# Designing a minibinder for a Morchella nucleoside triphosphate hydrolase

The target is a P-loop containing nucleoside triphosphate hydrolase protein from Morchella.

Target sequence: MTNVHKYKPRIIEVAFLGDPRIGKSNLITTFTSNYYSGEYTATFEYTYTSEIILGDCSAATISLHDLGGSPNYDHLRVLFLNVHTKINAFILCFEIGNDQSIYNIKTKWWNIVKHAAKDVPIVVVGLMADKDPEGGWYEEKAKEIILGVDKNKKKKKNEEMGEGFSYAQCSTLTMRGFTEVFELIIKTATQD

Starting binder, the first reference: SEEYEELRKILEAALKEVEEDGDDDEENKRLREMLEKILEALEENPGEDPREVIREAFKEARR

Co-folded model of the target and the binder:
């Protein structure tokens, strides 16, 4: 088969938000094939572009917007989200072992993205999952904190409200869960 | 033009807050300079799509 000459690759845009210094930039740069080695200055925003192959074997371009987590960038972040109206998924990151970073998703990051684009799906990613070798506990904790699911009585018979999120976790140190996080992100960003 | 005025108001609000914080560290100076360049790009390109102008300005400020 020769190269494709008339293809128009699908463009997928995702934006990553979360507290500073939780490993968010390492996640993104590891995905972009190790080609970003150590140039991660504390700036407001980087956009990384990578070529990917979707499940149907078609080619796509993914743009990963790494939005700085510092409070100093709060207004710039609002501006950025107002001018990037084609984002297909928001990726809200927290650090496993740092419960405040989960709380900040509830009190800050969730509200920012819902205000910017209420119908865009959300993926919550637990970073540094090497600190949680059993898995599973932080997914339940994130649901309890962010969505307010009552841990005592229930079993929320479903995510009935549709105001949920998909969850995955990974460690860029051990690479555990890394492929699964990005498979979920791509699936979420391409789902109708 | 309605989009232009909305985006300009957001940008001006951001500039006011950075100036009111009075931060003199290097990070806040760079933040103010970036916001000023974005505003300048918006003002210098009134006939273009303001979202595209600001998106391009974000890319240039990164350099």
């Amino acid at each position: 088969m020769t190269n494709v000459h008339k293809y128009k690759p699908r463009i997928i845009e995702v934006a990553f938000l979360g507290d500073p210094r939780i490993g968010k930039s390492n996640l993104i740069t590891t995905f972009t094939s190790n080609y970003y080695s150590g140039e991660y200055t504390a700036t407001f925003e980087y956009t990384y572009t990578s070529e990917i192959i979707l499940g149907d074997c078609s080619a796509a371009t993914i743009s990963l917007h790494d939005l700085g987590g510092s409070p100093n960038y709060d207004h710039l972040r609002v501006l950025f989200l107002n001018v990037h109206t084609k984002i297909n998924a928001f990726i809200l990151c927290f650090e496993i072992g740092n419960d405040q970073s989960i709380y900040n998703i509830k009190t800050k990051w969730w509200n920012i993205v819902k205000h910017a684009a209420k119908d865009v799906p959300i993926v919550v990613v637990g970073l540094m999952a090497d600190k949680d070798p059993e898995g599973g506990w932080y997914e339940e904790k994130a649901k309890e904190i962010i969505l307010g699911v009552d841990k005592n009585k229930k079993k929320k018979k479903n995510e009935e409200m549709g105001e949920g999120f998909s969850y995955a976790q990974c460690s860029t140190l051990t690479m555990r869960g890394f492929t699964e996080v990005f498979e979920l992100i791509i699936k979420t960003a391409t789902q109708d | 033009s309605e989009e232009y005025e909305e985006l300009r108001k957001i940008l001006e609000a951001a500039l006011k807050e950075v100036e009111e914080d009075g931060d003199d560290d290097e990070e806040n100076k760079r933040l103010r300079e970036m916001l000023e360049k974005i505003l300048e790009a918006l003002e210098e390109n009134p006939g273009e799509d303001p979202r595209e102008v600001i998106r391009e300005a974000f890319k240039e400020a990164r350099r």

All structures and outcomes here are computed predictions, not laboratory measurements.

## Mutant 1

In the binder's second helix, Glu27 hydrogen-bonds to target Tyr73, and Leu31 rests against target Asn72 and Leu76. Do Glu27→Val and Leu31→Tyr sacrifice predicted binding strength?

Yes, strength is sacrificed. No reliable pose emerges, so either the lost polar group or the bulkier ring could be responsible.

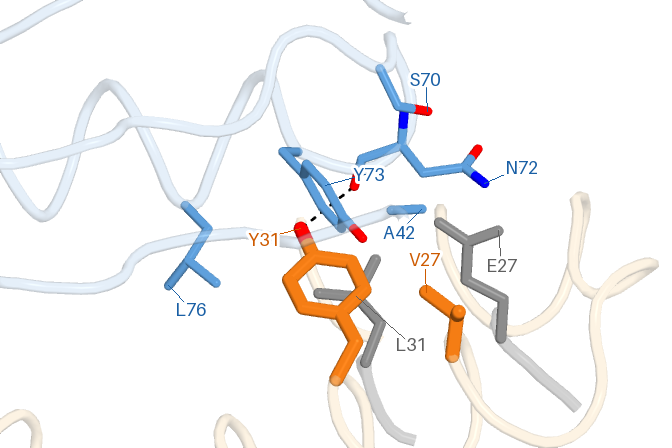
Leu31→Tyr and Glu27→Val near target Asn72, Tyr73 and Leu76, with old side chains gray, new ones orange and target residues blue. Here and below, any dashes link polar atoms that lie close in one sampled model; the text counts only contacts that most of the models share.

## Mutant 2

Ile10, in the binder's first helix, touches target Leu79, while Leu31 meets target Asn72 and Leu76. Are Ile10→Leu and Leu31→Arg likely to reinforce the interaction?

No, it is likely left as is. Leu10 adds target Val78, and Arg31 trades leucine's contacts for a hydrogen bond to target Tyr73. Gains and losses may cancel, and the reference stays.

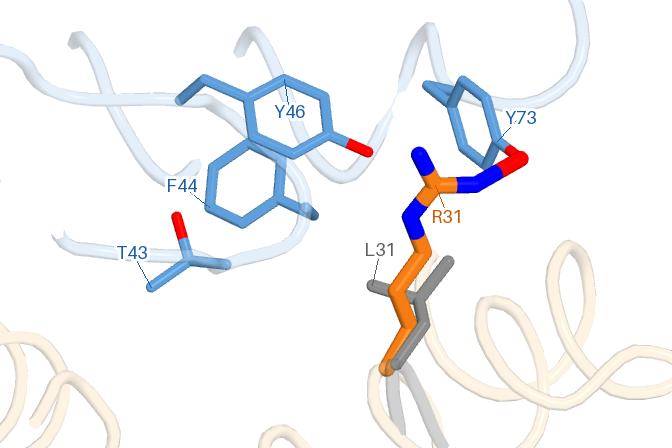
Leu31→Arg near target Phe44 and Tyr73, with the old binder overlaid on the new pose.

## Mutant 3

Binder Leu31 and Leu35 share target Leu76. Arg51, in the third helix, bonds to the target's Asn82 backbone and touches Val83 and Thr85. Are Leu31→Trp, Leu35→Phe and Arg51→Gln a predicted help, a hindrance, or neither?

A major hindrance. The complex has no dependable pose. The rings may crowd target Leu76, though losing the arginine could also matter.

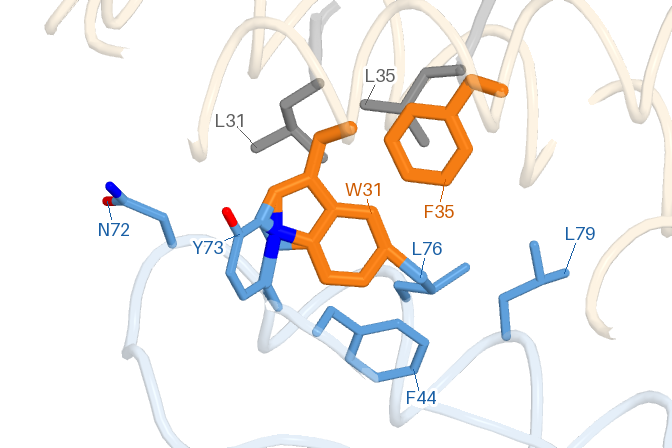
Leu31→Trp and Leu35→Phe near target Tyr73, Leu76 and Leu79.

## Mutant 4

In the binder's first helix, Glu17 hydrogen-bonds to target His75, while Val18 has no steady partner. Up, down or flat: where does predicted binding go with Glu17→Ser and Val18→Leu?

Up. Ser17 touches target His75 without the bond, and the longer Leu18 reaches target Leu76, plausibly burying more nonpolar surface. Binder Glu27 also switches its hydrogen bond from target Tyr73 to the Phe44 backbone. Both mutations enter the reference.

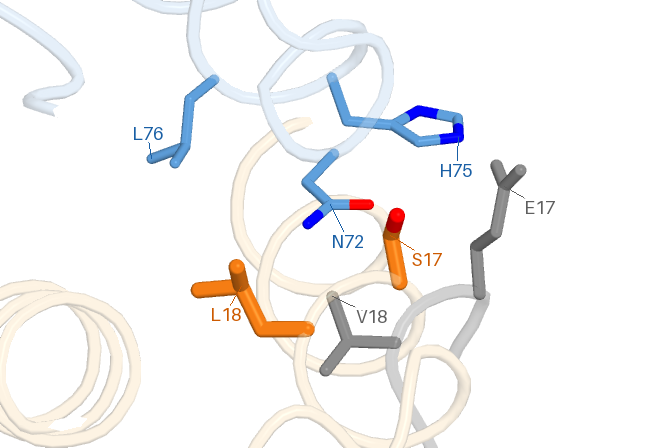
Glu17→Ser and Val18→Leu beside target Asn72, His75 and Leu76.

## Mutant 5

Binder Ala14 sits against target His75 and Leu76. Phe58, in the third helix, nestles among target Phe44, Leu79, Phe80 and Val83. Would Ala14→Lys and Phe58→Tyr make a better predicted binder?

Probably not; it looks far worse. No trustworthy pose is found. Lysine may be too large for alanine's place, and a hydroxyl may be costly to bury in so oily a patch.

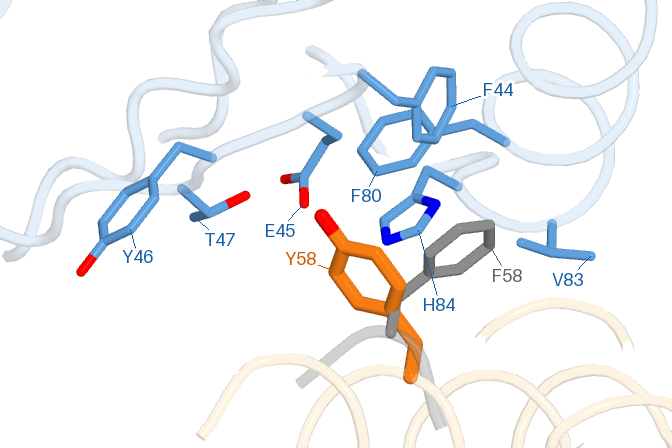
Phe58→Tyr near target Phe44, Phe80 and Val83, with the mutant overlaid on the reference pose.

## Mutant 6

Binder Leu18 touches target Leu76, and Glu27 holds the target's Thr43 and Phe44 backbone. Arg62, ending the third helix, forms a salt bridge with target Glu45 and a hydrogen bond to Thr47. Is modelled complex formation favoured or disfavoured by Leu18→Val, Glu27→Gln and Arg62→Thr?

Disfavoured. Val18 loses steady contact, Gln27 only grazes target Tyr73, and the short, neutral Thr62 hardly reaches target Glu45. Any of these losses could contribute.

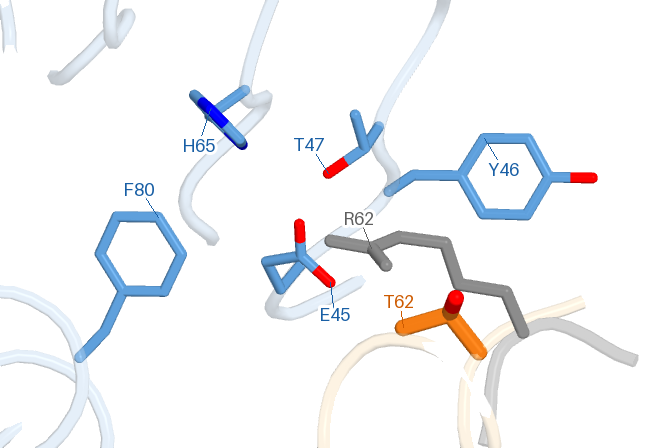
Arg62→Thr beside target Glu45, Tyr46 and Thr47.

## Mutant 7

Binder Ala14 meets target His75 and Leu76, and Leu35 meets that same leucine from the second helix. Do Ala14→Leu and Leu35→Val cost predicted binding strength?

Yes, a great deal. Leu14 finds no new partners, Val35 only brushes target Leu76, and binder Glu27 leaves the target's Phe44 backbone for Tyr73. Extra bulk on one helix and less reach on the other may upset the fit.

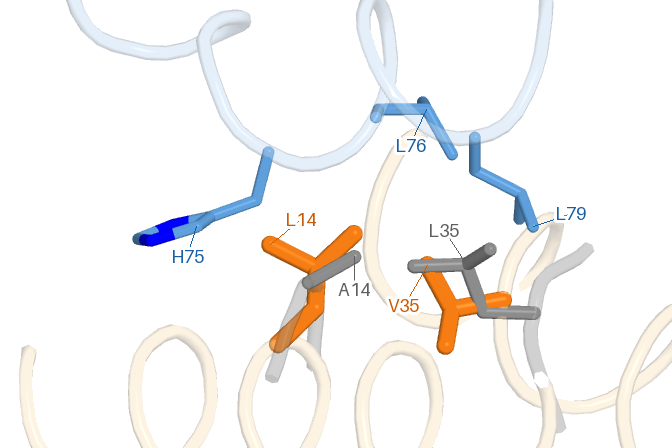
Ala14→Leu and Leu35→Val around target His75, Leu76 and Leu79.

## Mutant 8

Binder Leu18 leans on target Leu76, while Glu27 touches target Thr43 and bonds to the Phe44 backbone. Is the interaction likely to be reinforced by Leu18→Phe and Glu27→Val?

No, it is likely unchanged. Phe18 packs against target Tyr73 instead, while Val27 merely skims target Ala42 and Tyr73. The aromatic contact may offset the lost bond. Neither mutation is kept.

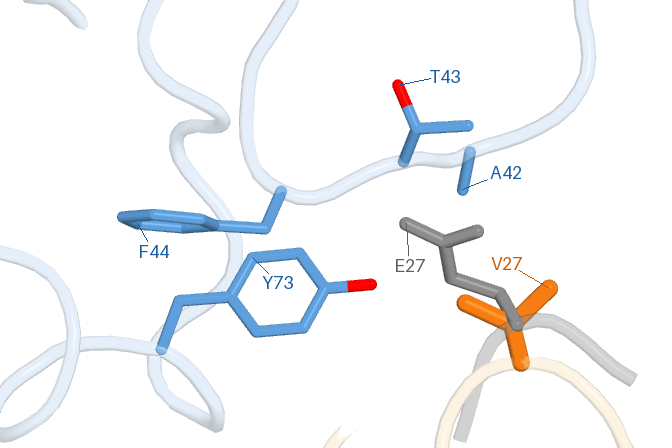
Glu27→Val near target Ala42, Thr43, Phe44 and Tyr73.

## Mutant 9

Binder Ile10 touches target Val78, Leu79 and Asn82. Arg51 bonds to the target's Asn82 backbone, and Arg62 to its Glu45 and Thr47. What is the predicted verdict on Ile10→Val, Arg51→Val and Arg62→Asn: help, hindrance or neither?

A hindrance. Val10 retains only target Leu79, Val51 only target Val83, and Asn62 has a hydrogen bond to target Glu45 in place of the salt bridge. Shorter side chains seem to cover too little of the site.

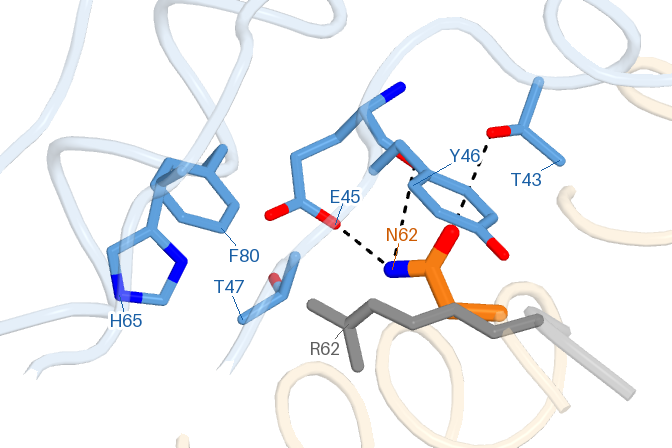
Arg62→Asn beside target Glu45, Tyr46 and Thr47.

## Mutant 10

Binder Glu27 lies against a target loop, touching Thr43 and bonding to the Phe44 backbone. Does Glu27→Arg send predicted binding up, down, or leave it flat?

Down. Arg27 keeps target Thr43 but loses the bond. Mutant 8 lost it too without an overall cost, so arginine's length or positive charge may also count.

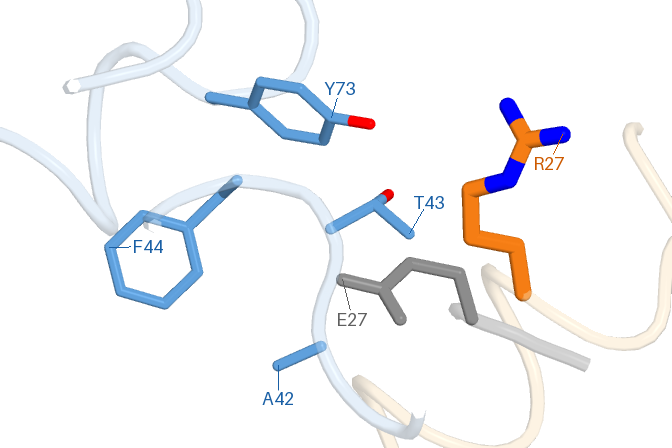
Glu27→Arg beside target Thr43, Phe44 and Tyr73.

## Mutant 11

Leu11, in the binder's first helix, rests on target Leu79. Would Leu11→Ile make the binder better in the prediction?

Probably, yes. Ile11 touches the same target leucine, so the contacts do not explain the gain. This mutant becomes the reference.

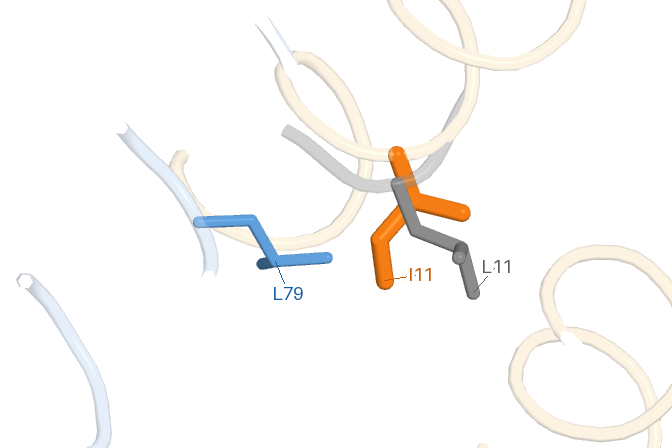
Leu11→Ile beside target Leu79.

## Mutant 12

In the binder's first helix, Leu7 touches target Asn82, and Ser17 lightly brushes target Asn72 and His75. Do Leu7→Tyr and Ser17→His favour or disfavour the modelled complex?

They strongly disfavour it. Tyr7 lies on target Leu79 and Val83, and His17 on target His75, but binder Ile10, Ala13 and Leu18 lose their respective contacts with target Val78, His75 and Leu76. The large tyrosine may displace the helix.

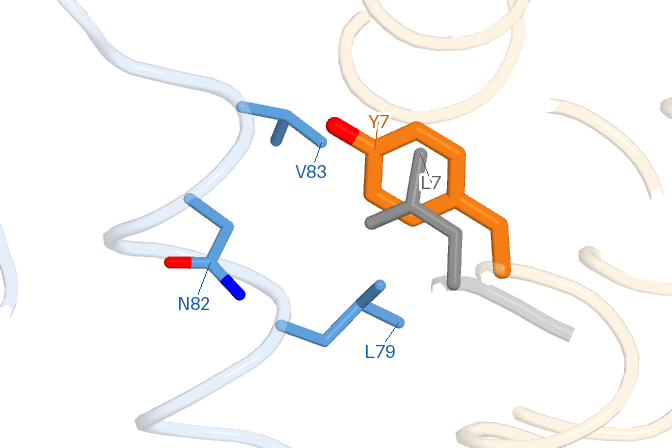
Leu7→Tyr near target Leu79, Asn82 and Val83.

## Mutant 13

Binder Ile11 touches target Leu79, Ser17 grazes target Asn72 and His75, and Arg32 in the second helix has no steady partner. Do Ile11→Ala, Ser17→His and Arg32→Lys sacrifice predicted strength?

No, strength improves, and all three join the reference. Ala11 scarcely touches target Leu79, and Lys32 has no lasting contact. His17 packs against target Asn72 and His75 and hydrogen-bonds to the Pro71 backbone, while binder Asp23 gains a bond to target Asn72.

This polar network may explain the gain, although no mutation is isolated. Since mutant 12 also carries His17, Tyr7 looks the likelier problem there.

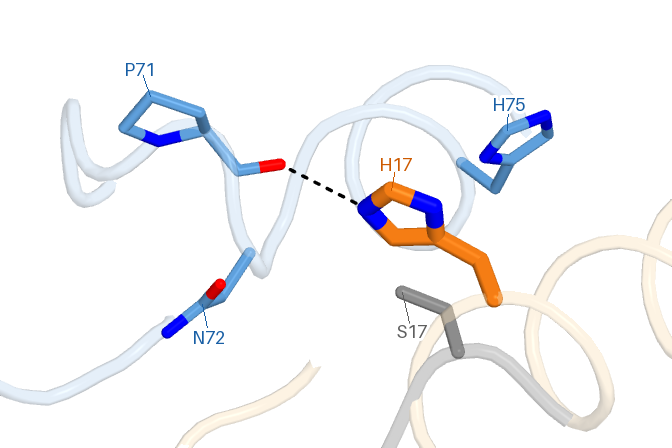
Ser17→His beside target Pro71, Asn72 and His75.

## Mutant 14

In the binder's first helix, Ala13 and Asp21 just reach target His75 and Asn72, respectively. Ile54, in the third, covers target Leu79 and Val83. Are Ala13→Asp, Asp21→Ser and Ile54→Ala likely to reinforce the interaction?

No, it is likely badly undermined. Asp13 still only grazes its partner, Ser21 has none, and Ala54 loses target Leu79. Binder Asp23 also releases target Asn72. A gap in the hydrophobic packing is one plausible cause.

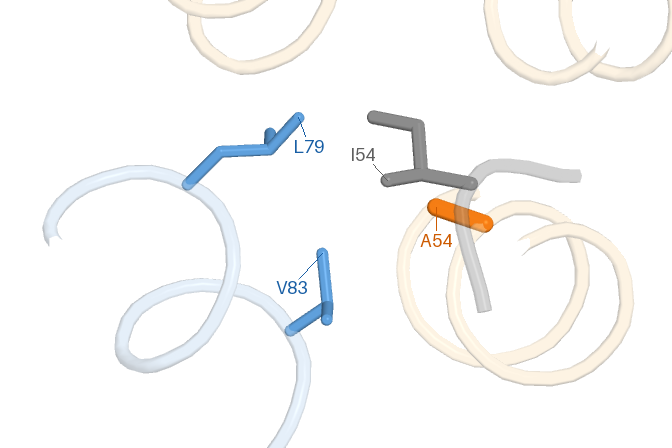
Ile54→Ala beside target Leu79 and Val83.

## Mutant 15

Binder Leu35 meets target Leu76, Ile54 meets target Leu79 and Val83, and Arg62 now only skims target Glu45, Tyr46 and Thr47. Are Leu35→Arg, Ile54→Arg and Arg62→Ile expected to help binding, hinder it, or neither?

They hinder it severely, leaving no convincing pose. Placing charged arginines against the target's nonpolar helix face is probably costly.

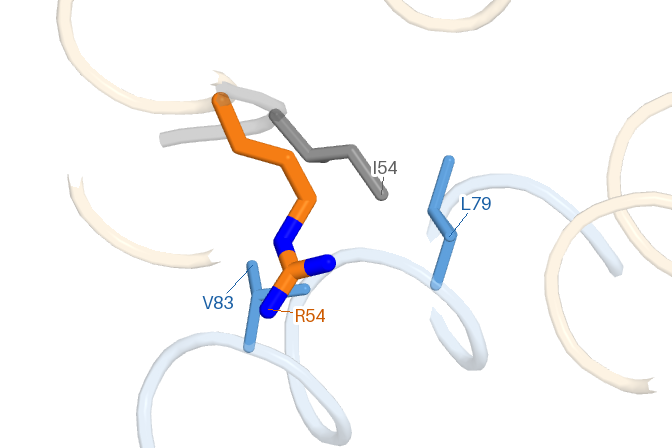
Ile54→Arg near target Leu79 and Val83, with the mutant overlaid on the reference pose.

## Mutant 16

Binder Ala14 lies against target His75 and Leu76, while Arg62 brushes the target's Glu45 to Thr47 strand. Is predicted binding up, down or flat with Ala14→Glu and Arg62→His?

Sharply down, with no reliable pose. Glutamate, like lysine and leucine before it, may be too big for position 14, though each comes with a second mutation.

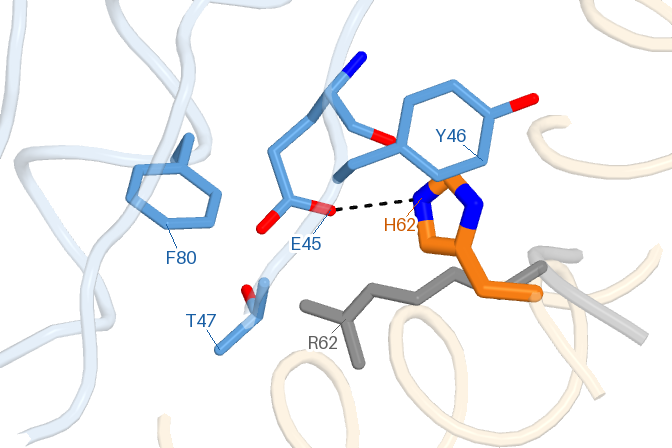
Arg62→His near target Glu45, Tyr46 and Thr47.

## Mutant 17

Binder Leu35 touches target Leu76, and Phe58 spans target Phe44, Leu76, Leu79, Phe80 and Val83. Would Leu35→Pro and Phe58→Met improve the predicted binder?

Probably not; it looks worse. Pro35 keeps its contact, but Met58 loses target Leu76 and Val83, and binder Asp23 and Glu27 lose their hydrogen bonds to the target. Proline may distort the second helix, and methionine may fill the patch less well than a ring.

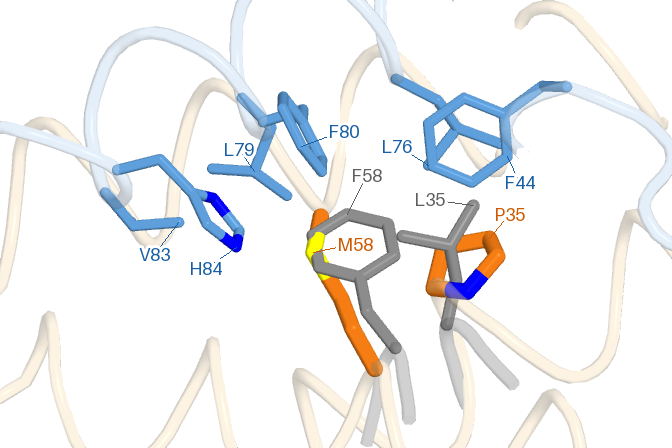
Phe58→Met and Leu35→Pro among target Phe44, Leu76, Leu79, Phe80 and Val83.

## What does this target want from a binder?

Mutant 13 is the best design overall, with a confidently modelled interface and far better predicted binding than the start. Its net mutations are Leu11→Ala, Glu17→His, Val18→Leu and Arg32→Lys.

Final sequence: SEEYEELRKIAEAALKHLEEDGDDDEENKRLKEMLEKILEALEENPGEDPREVIREAFKEARR

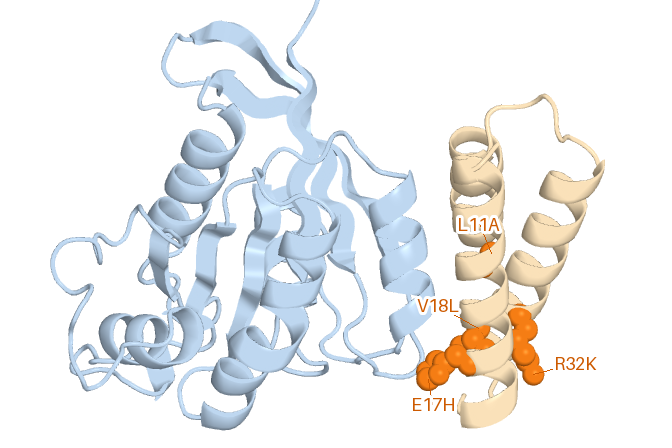
The final complex, with the target pale blue, the binder pale orange and side chains that differ from the start as orange spheres.

The predictions favour close-fitting nonpolar side chains over the target's Phe44, Leu76, Leu79, Phe80 and Val83. The binder supplies Phe58 at the centre, surrounded by Leu7, Ile10, Leu31, Leu35 and Ile54, with a small Ala14 against target His75 and Leu76.

Around this patch, they favour hydrogen-bonding side chains. Binder His17 reaches the target's Pro71 backbone, Asp23 its Asn72, Glu27 its Phe44 backbone, and Arg51 and Arg55 the backbone of its Asn82 and Val83. Binder Arg62 also seems worth keeping despite its faint final contacts, since every mutant replacing it fares worse.

The predictions argue against arginine at binder position 27. Less certainly, because these mutations come in combinations, they also argue against enlarging position 14, placing bulky rings at 7, 31 or 35, shrinking or charging 35 or 54, and replacing Phe58.